# Varying a nanobody against a helical face of Alsin

An arginine stood out from a helical face of human Alsin, paired with aspartates from the nanobody studied here. Around it lay a mixture of charged, polar and hydrophobic side chains.

The Alsin target: GYIASLHELATTERRFYSKLSDIKSQILRPLLSLENLGTTTTVQLLQEVASRFSKLCYLIGQHGASLSSFLHGVKEARSLVILKHSSLFLDSYTEYCTSITNFLVMGGFQLLAKPAIDFLNKNQELLQDLSEVNDENTQLMEILNTLFFLPIRRLHNYAKVLLKLATCFEVASPEYQKLQDSSSCYECLALHLGRK

The starting nanobody: QVQLVETGGGLVQPGGSLRLSCTASGFTFTQYAMNWVRQAPGKGLEWLSGIEPGGGSTMYADSVKGRFTISRDNAKNTLYLQMNSLQPDDTAVYFCAKGGRYFDYGDSPDAFDIWGQGTQVTVSS

Modelled complex:
């Protein structure tokens, strides 16, 4: 039912937040602490990716906390980010996608200096685990692409959960229409951002 | 060799304004996020504001949002904090702190490794 679906959303959001936090702390922060990453332009583009990733991670963490507060009776459903303030959340996704796209168009991870490439190679097992890529023959660059596109893939899951929640209401109800509109918004964004 | 030096503190009346400066040396200033942190008498560290390496995005704690403005002049290796509408509970030692190579949203003051010596701001009638 409705409450069970919200518990699932809260649980998976906390899990997703944990994964993004691990990527930030174990990959991005150490990588960007290296003295020689590449050219000034490459470093600036990667810094932008990291900043937008960090902001998105923070908002997802806040979203998970808000879901928990609602489920414990502290907040009303209309105050939830996914239902009420989705434009701020969706704008952060758009900013992140723009940053990773700009980085990749300019050559991406292939333009990093040797110390950065060595760091990524040394951590390939961790990268594969975090990205959930199962094929052991997958190239490092494909693993990195999969990893940094995980947030965009999550948008499809939001759309699915919102449709599931909508089925708990009558089709003519304001609640049904609101949830279906929100689901369509996330699905459209996912398809738009999935294009390179 | 890495050094941050704050200036511009002083005594002001409630409702007044001050502009703090932080001059950086010994590192490539333009590549690092920068932060302002304060410590009121007998209190812990409070993060106030941060700014991205290029200056394109800024963040503020709720306690100072709308009253304080962070900025940077990368040509002069200088970080600024414009403080308006100052109140007695803004009395504190104000520090600039070097962040990482990107603005890490939600970082605590404990994550910063390089700090200035601080400048005293006192708001009193």
């Amino acid at each position: 039912g409705y409450i069970a679906s919200l518990h699932e959303l809260a649980t998976t959001e906390r899990r997703f937040y944990s994964k993004l936090s691990d990527i930030k702390s174990q990959i991005l922060r150490p990588l960007l602490s290296l003295e020689n990453l590449g050219t000034t332009t490459t470093v600036q583009l990667l810094q932008e990716v990291a900043s937008r990733f960090s902001k998105l991670c923070y908002l997802i963490g806040q979203h998970g906390a808000s879901l928990s507060s609602f489920l414990h009776g502290v907040k009303e459903a209309r105050s939830l980010v996914i239902l009420k303030h989705s434009s701020l959340f969706l704008d952060s996704y758009t900013e992140y996608c723009t940053s990773i796209t700009n980085f990749l168009v300019m050559g991406g991870f292939q333009l990093l200096a040797k110390p950065a490439i060595d760091f990524l190679n040394k951590n390939q097992e961790l990268l594969q685990d975090l990205s959930e890529v199962n094929d052991e023959n997958t190239q490092l660059m494909e693993i990195l692409n999969t990893l940094f596109f995980l947030p965009i893939r999550r948008l499809h899951n939001y759309a699915k959960v919102l449709l599931k929640l909508a089925t708990c209401f009558e089709v003519a109800s304001p609640e049904y229409q609101k949830l279906q509109d929100s689901s369509s918004c996330y699905e459209c964004l996912a398809l738009h951002l999935g294009r390179k | 060799q890495v050094q941050l030096v704050e200036t511009g503190g002083g005594l002001v009346q409630p409702g007044g304004s001050l502009r703090l400066s932080c001059t950086a040396s010994g590192f490539t200033f333009t590549q690092y996020a920068m932060n302002w942190v304060r410590q009121a008498p007998g209190k812990g560290l409070e993060w106030l504001s941060g700014i991205e390496p290029g200056g394109g995005s800024t963040m503020y704690a709720d306690s100072v949002k709308g009253r304080f403005t962070i900025s940077r002049d990368n040509a002069k290796n200088t970080l600024y904090l414009q403080m308006n509408s100052l109140q007695p509970d803004d009395t504190a030692v104000y520090f600039c702190a070097k962040g990482g190579r990107y603005f890490d949203y939600g970082d605590s003051p404990d994550a910063f490794d390089i700090w200035g010596q601080g400048t005293q701001v006192t708001v009193s009638s």

All structures and effects on binding came from a computational model's assessment of the interface, not from measurement. Numbering is sequential along each chain rather than by an antibody scheme. Each round mutated the parent sequence, meaning the best design up to that point.

## Round 1: R101E+G106K

In the binder's CDR3 loop, R101 rested against target L32 and hydrogen-bonded to the backbone of target L34, while its own backbone bonded to target Q47. Binder G106 had no stable contact.

The variant was predicted to bind less tightly than the parent sequence and was dropped. It could not be placed reliably on Alsin. Losing the arginine's contacts may have hurt, but neither mutation was tested alone.

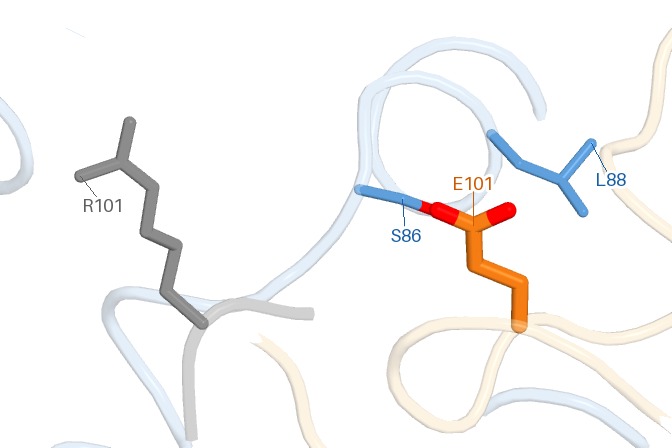
R101E with target S86 and L88, the old binder overlaid on the new pose (old side chain gray, new one orange, target residues blue). Here and below, any dashes link polar atoms that lie close in one sampled model; some don't hold up in repeat predictions, and the text doesn't count them.

## Round 2: G54S+G106F

Neither binder glycine, G54 in CDR2 or G106 in CDR3, consistently touched Alsin.

The modelled outcome was a likely tighter binder, which became the parent sequence. Binder S54 met target Q44, and F106 settled against target Y17, K24, S54, C57 and Y58, although binder D104 lost its hydrogen bond to target S54. Covering this partly aromatic patch with a phenyl ring plausibly helped, but the serine may have contributed too.

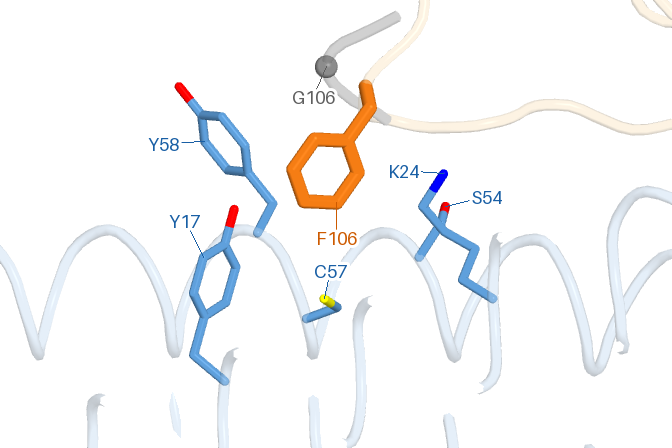
G106F with target Y17, K24, S54, C57 and Y58.

## Round 3: S54K

The binder's new S54, lying against target Q44, became lysine.

This seemed to hurt predicted binding badly, so serine stayed. No dependable pose emerged; perhaps a long, charged side chain could not fit where glycine and serine had.

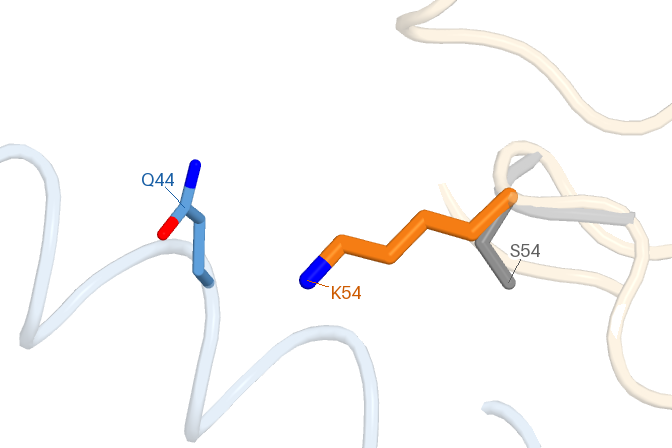
S54K with target Q44, the old binder overlaid on the new pose.

## Round 4: D107F

Binder D107, in CDR3, formed a salt bridge with target R29, the arginine introduced above.

Judged against the parent sequence, D107F greatly diminished computed binding and was discarded. The binder's placement became uncertain, possibly because phenylalanine offered no negative charge to pair with the arginine.

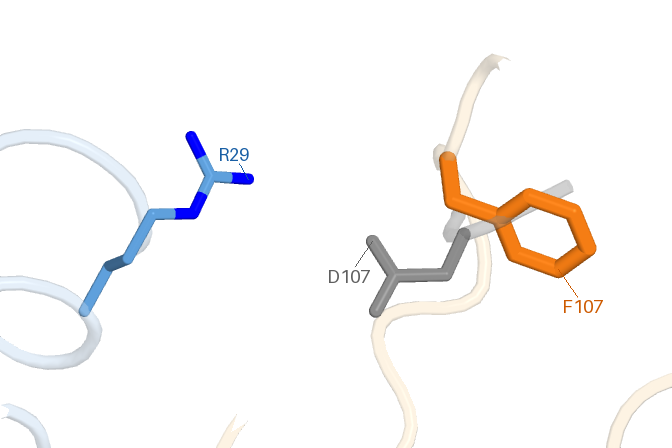
D107F with target R29.

## Round 5: S54G+D107W

Binder S54, which touched target Q44, reverted to glycine, while tryptophan replaced D107, the partner of target R29.

The complex was predicted to hold together far less tightly, and the parent sequence stood. No convincing arrangement was found. The missing salt bridge was the likelier cause, given round 4, though the reversion may have added to the loss.

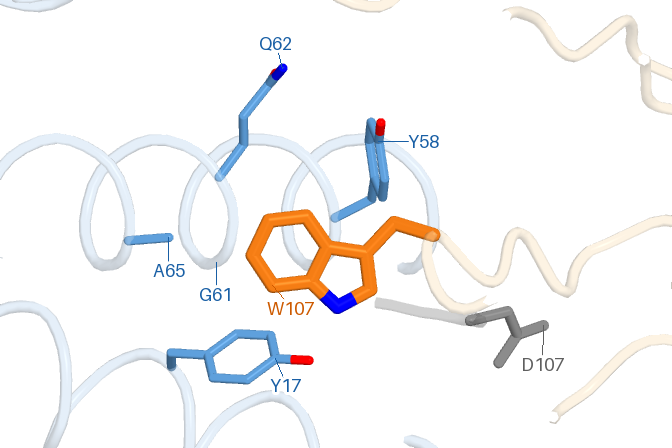
D107W with target Y17, Y58, G61, Q62 and A65, the old binder overlaid on the new pose.

## Round 6: Y105E

In CDR3, binder Y105 lay across target S54, K55 and Y58, its backbone hydrogen-bonding to that serine.

The prediction leaned, with some doubt, toward a looser binder, and tyrosine was retained. E105 only grazed target K55, despite their opposite charges. Binder P53 also lost contact with target Q47, as did F106 with target K24 and C57. Glutamate may have preferred water to lying against this surface.

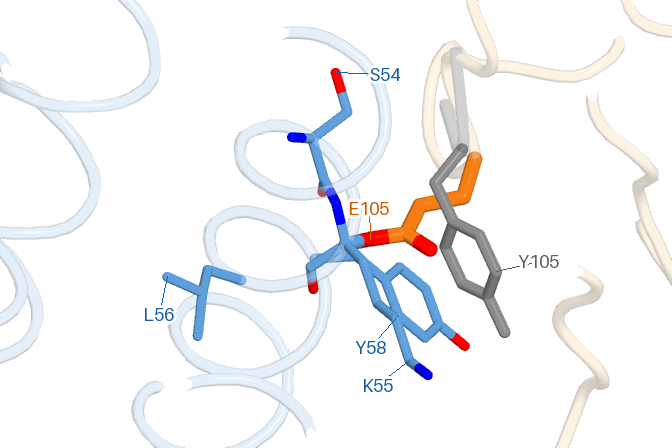
Y105E with target S54, K55, L56 and Y58.

## Round 7: M59H

Binder M59, in CDR2, only brushed target S51, R52 and K55.

Histidine appeared to help modelled binding and was carried forward. H59 made only glancing contact with target S51 and R52, so the contacts did not explain the gain.

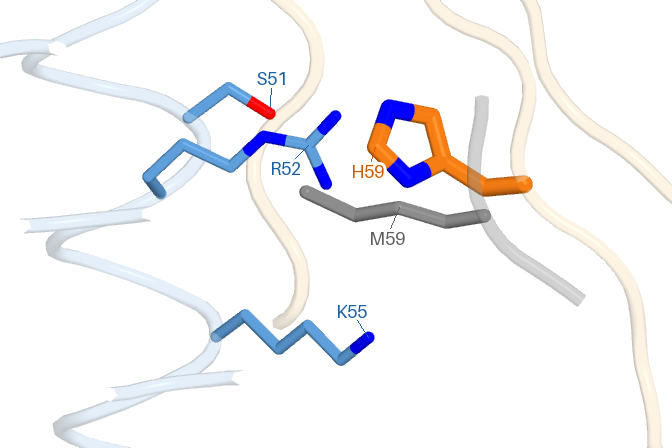
M59H with target S51, R52 and K55.

## Round 8: E52S

Binder E52, in CDR2, hydrogen-bonded to target S51 but sat near the like charge of target E48.

Relative to the parent sequence, E52S left expected binding about unchanged and was not adopted. The serine found no lasting partner, and binder D104 stopped packing against target K24. Relief from repulsion may have been offset by the lost contacts.

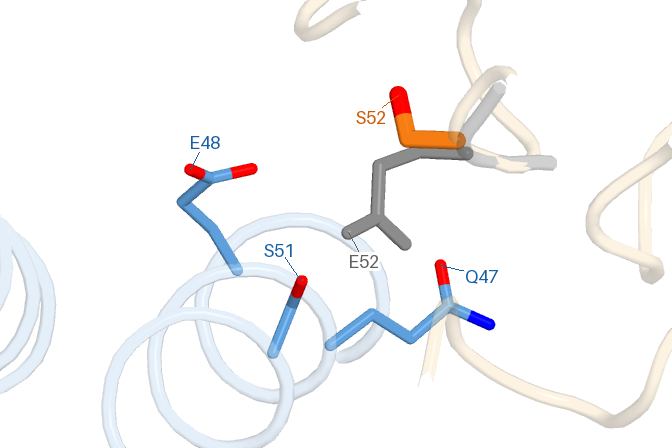
E52S with target Q47, E48 and S51.

## Round 9: Y105Q

Glutamine replaced binder Y105 where it lay along target S54, K55 and Y58.

This variant was predicted to bind about as tightly as the parent sequence, which was kept. Q105 preserved the backbone hydrogen bond and still leaned on target K55 and Y58. Binder D104 regained its bond to target S54 but lost packing with target K24, and binder F106 left target S54. Position 105 apparently needed no ring, provided a neutral side chain could cover the surface.

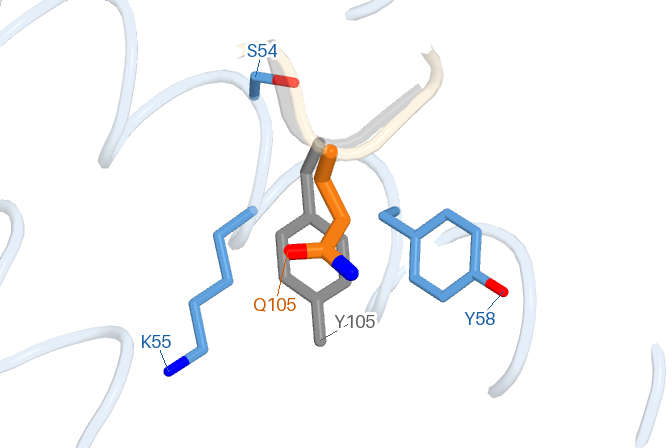
Y105Q with target S54, K55 and Y58.

## Round 10: P53L

Binder P53, in CDR2, sat against target Q47.

The computed outcome was a much looser binder with no trustworthy pose, so proline remained. Its ring restricts the backbone and may have held the loop in a shape that the bulkier, more flexible leucine could not maintain.

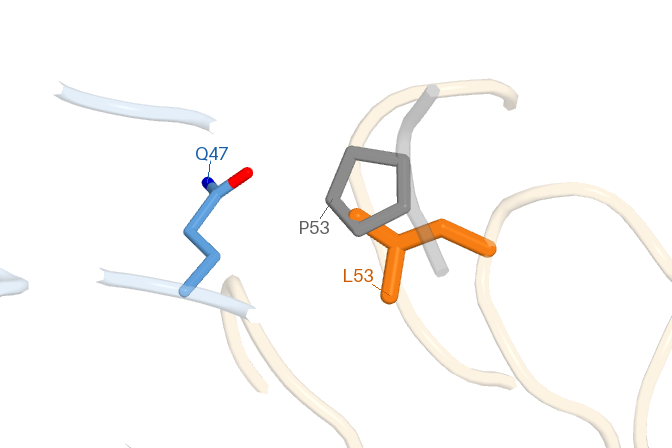
P53L with target Q47.

## Round 11: E52T

Binder E52, still bonded to target S51 and close to target E48, became threonine.

The mutation seemed to strengthen predicted binding and entered the parent sequence. T52 both touched and hydrogen-bonded to target E48, which also gained bonds from binder S54 and the backbone of binder G56. Binder F106 lost contact with target S54. Serine had removed the repulsion too, so threonine's extra methyl group probably mattered, perhaps by adding packing and orienting the hydroxyl.

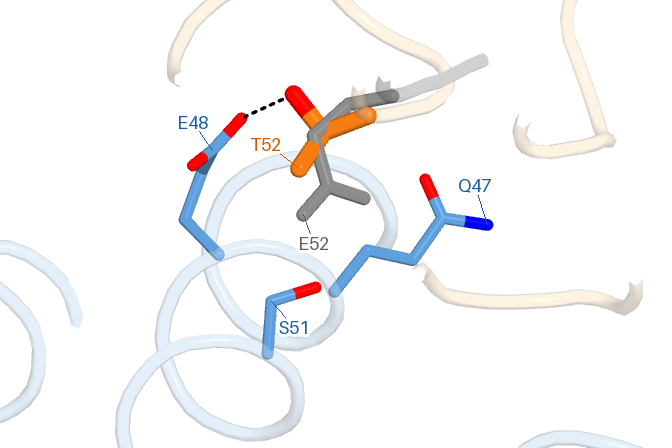
E52T with target Q47, E48 and S51.

## Round 12: D104W+F106N

In CDR3, binder D104 lay against target K24 and formed salt bridges with it and target R29. Binder F106 covered target Y17, K24, C57 and Y58.

Compared with the parent sequence, the pair sharply reduced modelled binding and was rejected. W104 touched target K24, L28, R29, L32 and A50, while N106 kept only target Y58. The nanobody shifted: its T52 moved from target E48 to Q47, its P53 left that glutamine, and its H59 engaged target S51. The new contacts apparently could not replace the salt bridges and aromatic packing, though neither mutation could be blamed alone.

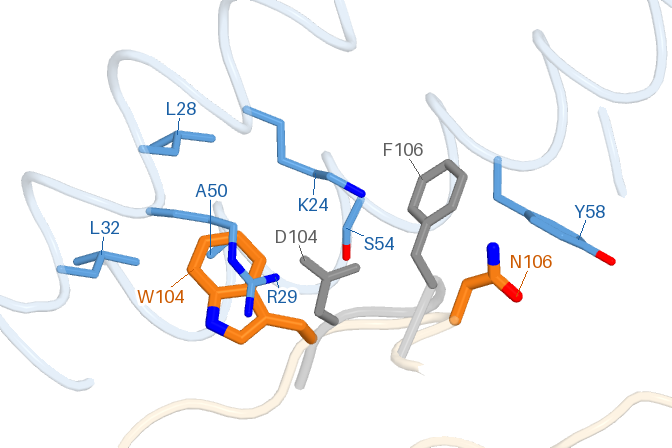
D104W+F106N with target K24, L28, R29, L32, A50, S54 and Y58.

## Round 13: D107H

Histidine replaced binder D107, the salt-bridge partner of target R29.

The complex was predicted to be less tight, and aspartate stayed. H107 made no persistent contact. The backbone of binder F103 gained a bond to target S54, but binder Y102 and D104 lost packing against target Q47 and K24, respectively. Polarity without negative charge seemed insufficient here.

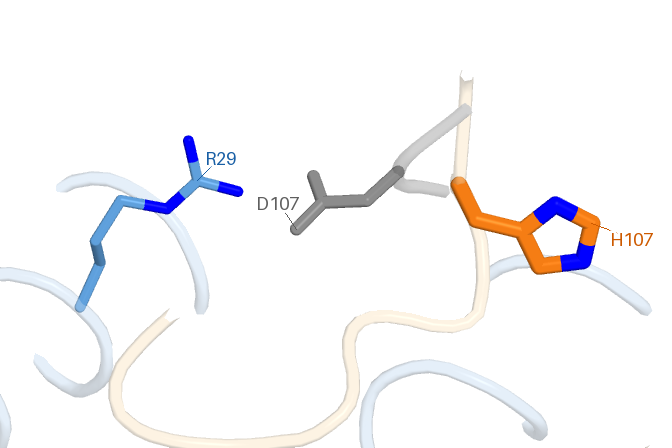
D107H with target R29.

## Round 14: Y102I

Binder Y102, in CDR3, nestled among target R29, L32, Q47 and A50.

The calculation indicated a far looser binder, and the mutation was set aside. No reliable complex was obtained; the shorter, branched isoleucine presumably could not span the surface that tyrosine had covered.

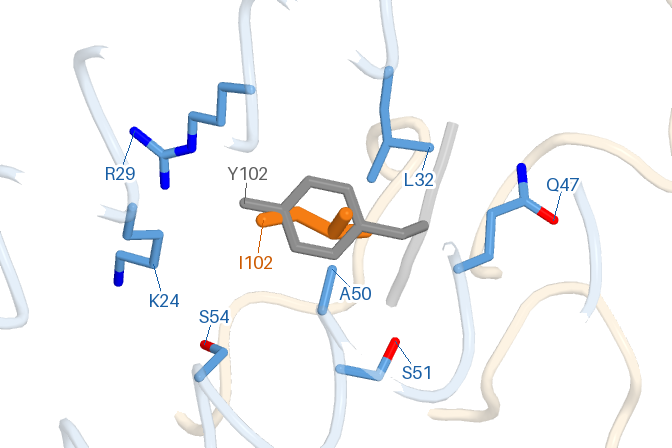
Y102I with target K24, R29, L32, Q47, A50, S51 and S54.

## The resulting design

The best design carried E52T+G54S+M59H+G106F. It was predicted to bind far better than the start, with a confidently modelled interface.

Its sequence: QVQLVETGGGLVQPGGSLRLSCTASGFTFTQYAMNWVRQAPGKGLEWLSGITPSGGSTHYADSVKGRFTISRDNAKNTLYLQMNSLQPDDTAVYFCAKGGRYFDYFDSPDAFDIWGQGTQVTVSS

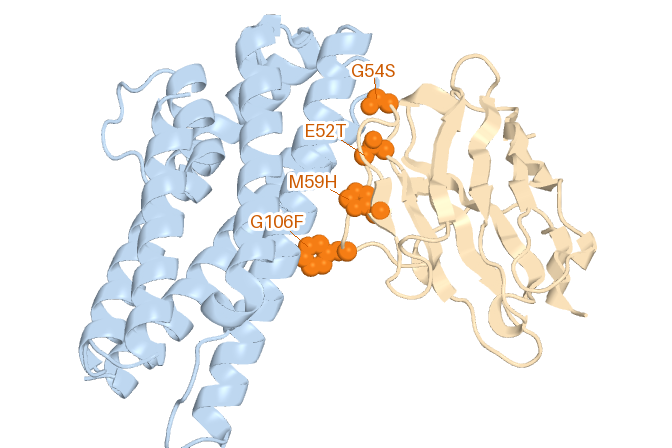
The final complex, with Alsin pale blue, the nanobody pale orange and side chains differing from the start as orange spheres.

## What this target wanted from a binder

In the binder's CDR3, the predictions favored aspartate at 107 facing target R29 and tyrosine at 102 against target L32 and A50. They also favored D104 beside target K24 and R29, F106 against target Y17 and Y58, and R101 by target L32, although these were varied only in paired mutations. Position 105 accepted tyrosine or glutamine, but probably not glutamate.

In CDR2, they favored proline at 53 and small hydroxyl-bearing side chains, T52 and S54, bonding to target E48. Histidine at 59 was preferred for unclear reasons. The predictions argued against lysine at binder position 54, aliphatic replacements for P53 or Y102, and, most consistently, giving up negative charge opposite target R29.